The target is bacterial ribosome-binding factor A: MSKNLPYSRGDRIADEIYMMINESLVMRIADPRLVNVRITRVRMTKDLRIAYVYFHMYDTNDELKLSAASGLESAKGFLKREIGSALALKFVPDLKFFFDESIELCEKIDALSGGR

We start from this antibody Fv, with each chain numbered sequentially: VH: QVQLQQSDAELVKPGASVKISCKASGYTFTKGYMHWAKQKPEQGLEWIGYIYPNSGNTKYNEKFKGKATLTADKSSSTAYMQLNSLTSEDSAVYFCKRIPFDHWGQGTTLTVSS VL: DIQMTQSPASLSVSVGETVTITCRASENVYSNLAWYQQKQGKSPQLLVYAADKLEDGVPSRFSGSGSGTQYSLKINSLQSEDFGSYYCQHSLIIPPTFGGGTRLEIK

Modelled complex:
């Protein structure tokens, strides 16, 4: 009997966290450090205790990236409360924020390949 | 040497509209956000909203939706705030402020009198 | 909206004294709190951001502290140029709101 594993619980939780944080950034959060920030992807650890949350911002530099990371850390408690409430989770995963370097890499590849 | 130069004080009648300008210099206008605040002597400061000049995207304090309209002209590096249907409650000093940095305009006093 | 309650509303003190101004938020603002100084007839100027980070160029006699719903601005050894009004502001969620202000006057 083959085992075709379905979409994991971790993948579903990651998708929900992705949607919720992006909605909060657009609709609720006022922090000026975060005004141009978006979440690009979320990945859960296997034990579901940590969500790796990747963010990006256009027209950025090292100062703005550092400022955005600091703003996300400041918003972490608020975001975890929103996640716990909306998903009815008794124990909410910790959030770890990283700038999404893959967006920058894709742009460099496009430039080198003539836009492909 | 960043400067935000606001338009001169205004004296207007109830029911009128006014457009306050905030001209930016010393930085790239499209790489920052422009916020607006209202200050009445006895009530302190209130946040009105912001505009991102590069895209024209805005966010408003719900209290000021329908009262204030924020626009920006990239070619003149100038942000604008229009206030409609003016009443004596709109009499205040209005400030523009650049984000993420702490640069403020000098303030524009609006007096609405009958 | 998150309400910011600032106290005292006014304070009369002498040069050289140490002053503490407090700001209470109606709910947790997760240290998303700033302190501004405003001199008569001037625009506000940022002193402290993120509850305890001193803005560049601000004298070290100013310090911010607090977490959750309770925050403070402390001014050690007051100078004559420190008299004016002080405001706290949260920037957690829309709308960012200000405290009612504290007027600091020379005694």

All structures and binding effects here are computed, not measured.

## Light P96D

We begin in CDR-L3, where light P96 rests against target A30, and replace it with aspartate. Checked in silico, P96D looks like a downgrade, so the starting design remains our parent.

The variant has no reliable predicted pose, leaving us no new contacts to inspect. Plausibly, a charge is costly to bury beside alanine's methyl group.

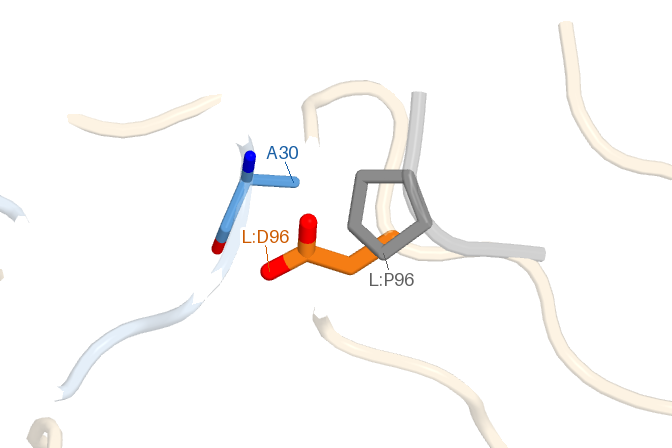
Light P96D is laid onto the parent's pose near target A30, with the old side chain gray, the new one orange and the target blue. Each close-up shows one of several predicted models, with close polar atoms joined by dashes; a bond that most other predictions lack is treated as absent in the text.

## Heavy P100R and light S91Q

Now take two mutations together. Heavy P100, in CDR-H3, grazes target L64 and becomes arginine. Light S91, in CDR-L3, shares a backbone hydrogen bond with target D31 and becomes glutamine. Following these mutations, predicted binding is enhanced, and both go into the new parent.

Heavy R100 lies against target V35 and L64 and hydrogen-bonds to the V35 backbone, while heavy I99 also reaches V35. Light Q91 keeps its backbone bond and adds contact with target P32. Longer side chains seem to fill out the interface, though this pair alone cannot tell us which matters.

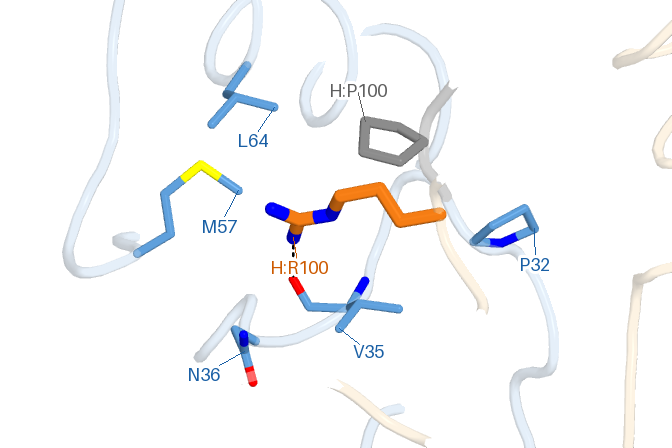
Heavy P100R is shown with target P32, V35, N36, M57 and L64.

## Light Y30V and N32P

Over in CDR-L1, light Y30 covers target G77 and F78, while light N32 only brushes target D31, R33 and S74. In terms of predicted binding, Y30V with N32P makes the antibody far inferior to the parent, and we keep neither.

No dependable pose emerges. Valine may be too short to cover that target helix, and proline may distort the antibody loop, but we cannot separate the two.

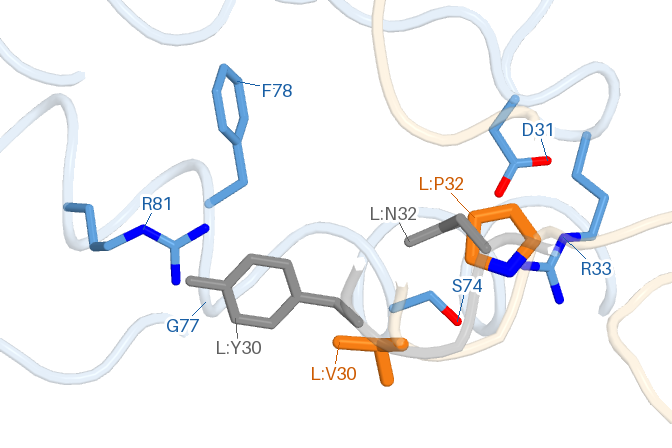
Light Y30V and N32P appear with target D31, R33, S74, G77, F78 and R81.

## Light I94Y

Light I94, in CDR-L3, meets target R28 through packing and a backbone hydrogen bond. Due to I94Y, the modelled interaction is reinforced, and this variant becomes the parent.

Tyrosine preserves the bond and spreads across target R28, I29 and A30. Elsewhere, heavy K59 gains a hydrogen bond to the target M27 backbone, and heavy R100 stops packing against target V35. The broad ring probably helps by covering more of the target's loop.

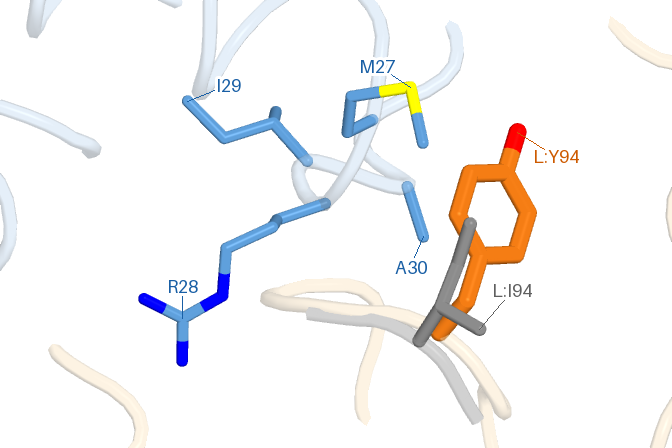
Light I94Y is shown beside target M27, R28, I29 and A30.

## Heavy I99G

What happens if we remove a side chain? Heavy I99, in CDR-H3, sits against target P32. The I99G variant's computed binding underperforms the parent's, so isoleucine stays.

Glycine hardly reaches that proline. We probably lose a useful nonpolar contact, and the loop may also become floppier.

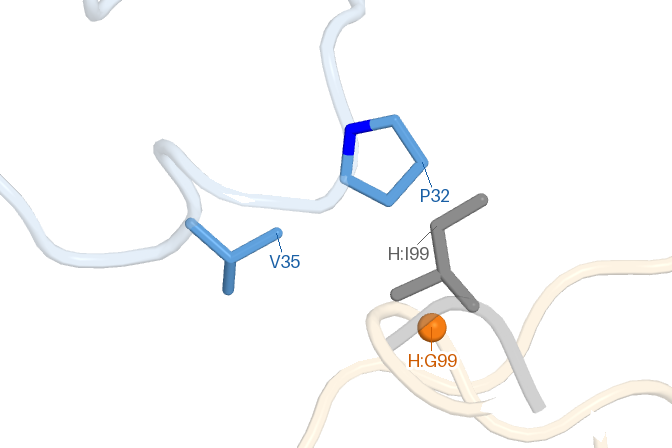
Heavy I99G appears with target P32 and V35.

## Heavy K31Y and light Y30M

Heavy K31, in CDR-H1, lies against target D59 and forms a salt bridge with it. It becomes tyrosine, while light Y30, on target G77 and F78, becomes methionine. Checked in silico, the pair looks like a step down, and we leave it behind.

The salt bridge disappears, and heavy Y31 instead hydrogen-bonds through its backbone to target N36. Light M30 still covers target G77 and F78. Heavy K59 gains packing with target M27, and heavy R100 bonds to the target L64 backbone. Apparently these additions cannot repay losing the charge pair, the light-chain ring, or both.

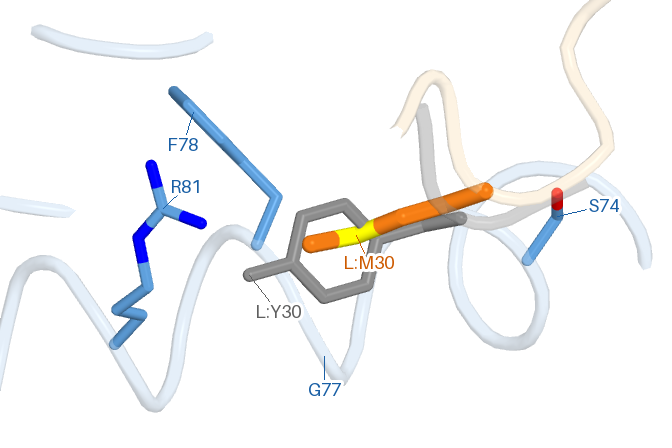
Light Y30M is shown with target S74, G77, F78 and R81.

## Heavy Y33F and I99P

Heavy Y33, in CDR-H1, contacts target V35, and heavy I99 contacts target P32. Following Y33F and I99P, predicted binding is sharply reduced. The parent stands.

Both new residues lie against target V35, and heavy position 99 gives up target P32. Since phenylalanine preserves tyrosine's contact, I suspect the proline and its constrained backbone, although neither mutation is tested alone.

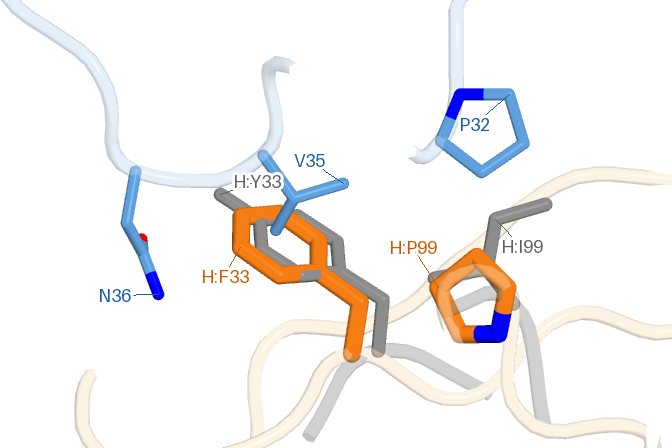
Heavy Y33F and I99P appear with target P32, V35 and N36.

## Light L92A

Back in CDR-L3, light L92 leans on target F78 and shares a backbone hydrogen bond with target A30. For binding, L92A is expected to make the antibody inferior to the parent, so we retain leucine.

The backbone bond survives, but the contact with F78 goes. That suggests the hydrophobic side chain makes a contribution of its own.

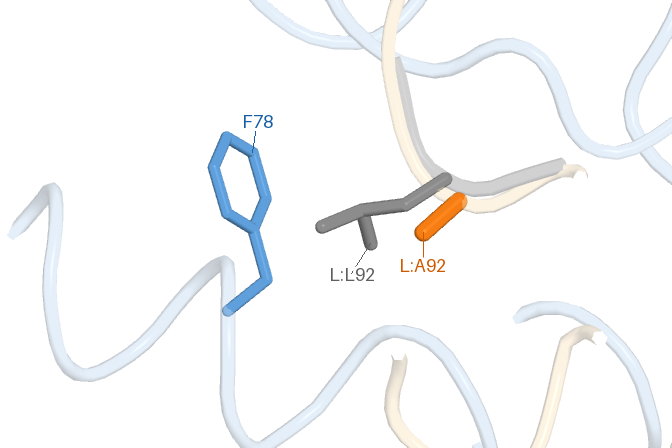
Light L92A is shown beside target F78.

## Heavy R100P

Next comes a reversion. Heavy R100 currently touches target L64 and bonds to the target V35 backbone. With R100P, the modelled interaction is essentially undisturbed, and the parent keeps arginine.

Proline settles against target P32 and V35, perhaps trading one set of contacts for another. Notice that light Q91 is still present, which hints that it supplies much of the earlier pair's gain.

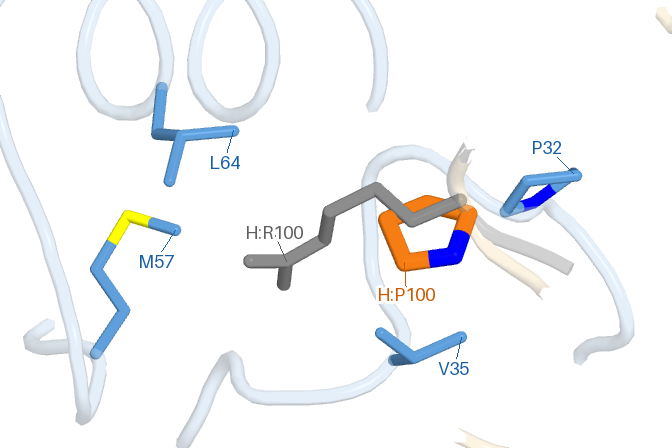
Heavy R100P appears with target P32, V35, M57 and L64.

## Heavy K31H and light A50S

Here histidine replaces heavy K31, the salt-bridge partner of target D59. Serine replaces light A50, which skims target R33 and S74 from CDR-L2. This variant's predicted binding underperforms the parent's, and both mutations are dropped.

Light S50 gains a hydrogen bond to target R33, but heavy H31, shorter and mostly uncharged, scarcely meets target D59. Both variants lacking the salt bridge fare worse, which points to its value, though each carries a second mutation.

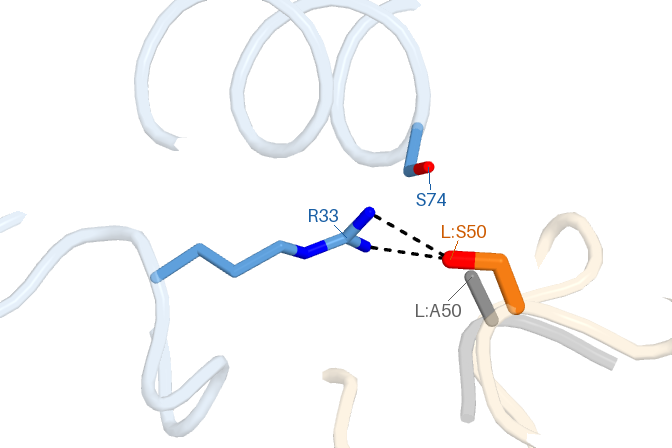
Light A50S is shown with target R33 and S74.

## Light N32I

In the current parent, light N32 hydrogen-bonds to the backbone of target S74. Checked in silico, N32I looks like a large upgrade, and we carry it forward.

Isoleucine gives up that bond and nestles against target D31, S74 and A75. Why might that help? Asparagine must shed water to make its bond, so the net benefit can be small. A well-fitting nonpolar side chain probably buries this surface more cheaply.

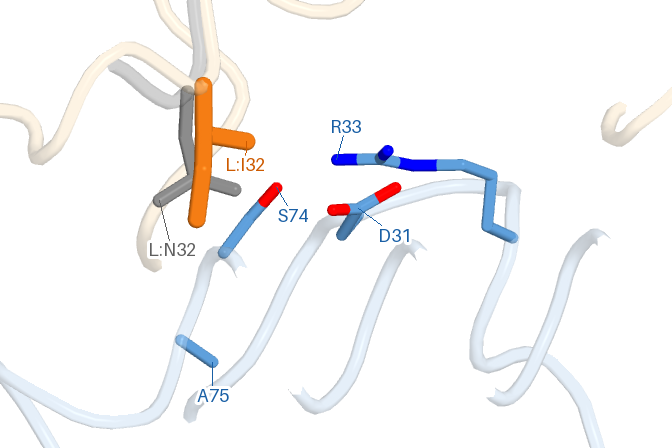
Light N32I appears with target D31, R33, S74 and A75.

## Light Y30F

Now we remove just the hydroxyl from light Y30, which lies over target G77 and F78. Following Y30F, computed binding is about the same, and tyrosine stays.

Phenylalanine holds both contacts and adds target R81. The ring seems to do the work here, with the hydroxyl dispensable.

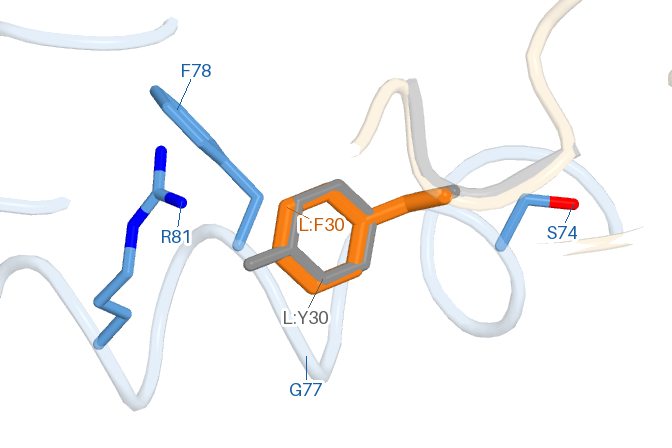
Light Y30F is shown with target S74, G77, F78 and R81.

## Heavy R100K and light I93R

Heavy R100 rests on target L64, and light I93, in CDR-L3, on target R28 and F78. In terms of predicted binding, heavy R100K with light I93R is inferior to the parent, so neither is kept.

Both new side chains make only glancing contacts. Because heavy position 100 tolerates proline, I lean toward blaming light R93, which sacrifices hydrophobic packing and puts a positive charge near target R28. That remains an inference.

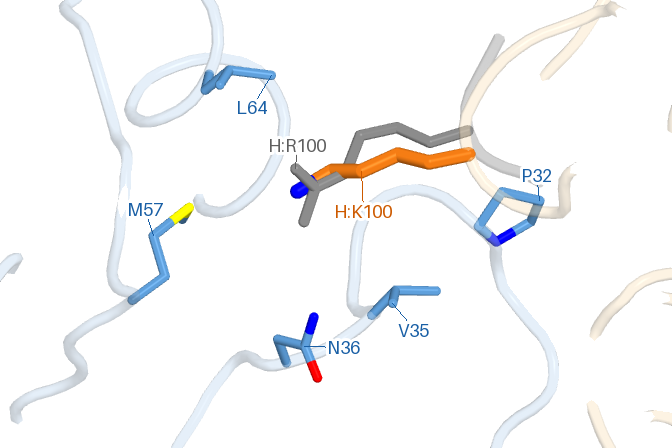
Heavy R100K appears with target P32, V35, N36, M57 and L64.

## Light Y49H

Light Y49 is a framework residue lying against target R33. With Y49H, the predicted interaction is largely undisturbed, and the parent is unchanged.

Histidine only grazes R33, and heavy R100 loses its packing with target L64. Both contacts therefore look peripheral.

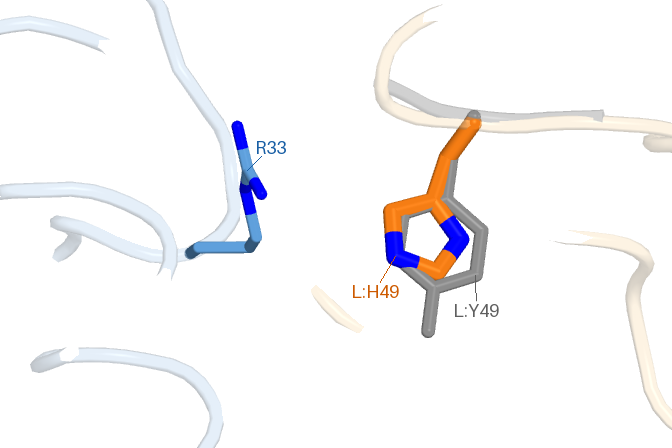
Light Y49H is shown beside target R33.

## Heavy Y33Q

We return to heavy Y33, on target V35, and substitute glutamine. The Y33Q variant's modelled binding parallels the parent's, so we keep tyrosine.

Glutamine still contacts V35, suggesting that this position needs no aromatic ring.

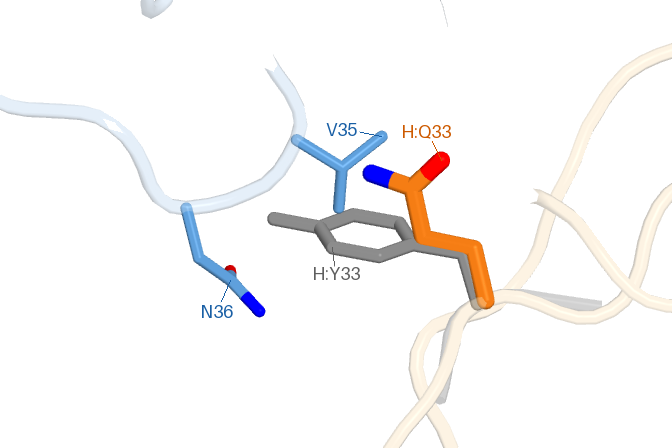
Heavy Y33Q appears with target V35 and N36.

## What the predictions favor

Our best design carries heavy P100R and light N32I, S91Q and I94Y, and is predicted to bind far better than the start: VH: QVQLQQSDAELVKPGASVKISCKASGYTFTKGYMHWAKQKPEQGLEWIGYIYPNSGNTKYNEKFKGKATLTADKSSSTAYMQLNSLTSEDSAVYFCKRIRFDHWGQGTTLTVSS VL: DIQMTQSPASLSVSVGETVTITCRASENVYSILAWYQQKQGKSPQLLVYAADKLEDGVPSRFSGSGSGTQYSLKINSLQSEDFGSYYCQHQLIYPPTFGGGTRLEIK

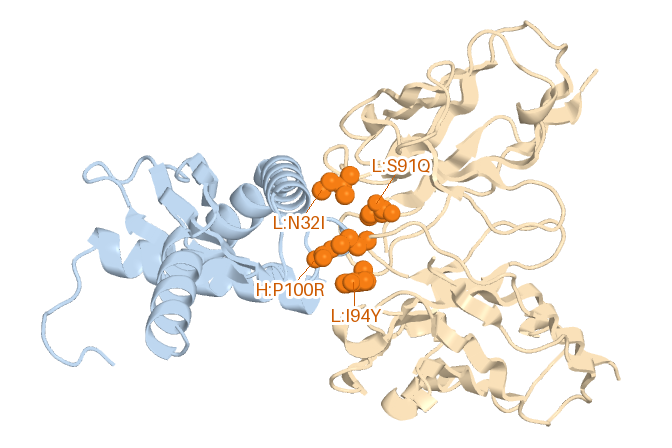
The final complex shows the target in pale blue and the antibody in pale orange, with mutated side chains as orange spheres.

So what does this target want? The predictions favor a CDR-L3 whose backbone, at light positions 91, 92 and 94, hydrogen-bonds to target D31, A30 and R28. Around those bonds, they favor close packing. The clearest gains come from isoleucine at light 32, against target D31, S74 and A75, and tyrosine at light 94, across target R28 to A30.

Target F78 appears best served by an aromatic ring at light 30 and sizeable aliphatic residues at light 92 and 93. For target P32, the predictions favor heavy I99 and probably light Q91. Opposite target D59, they more tentatively favor a positive charge at heavy 31. Heavy 33, heavy 100 and light 49 allow some latitude.

They argue against trimming heavy 99 or light 92, and against aspartate at light 96. From paired mutations only, they also caution against arginine at light 93 and proline at light 32 or heavy 99.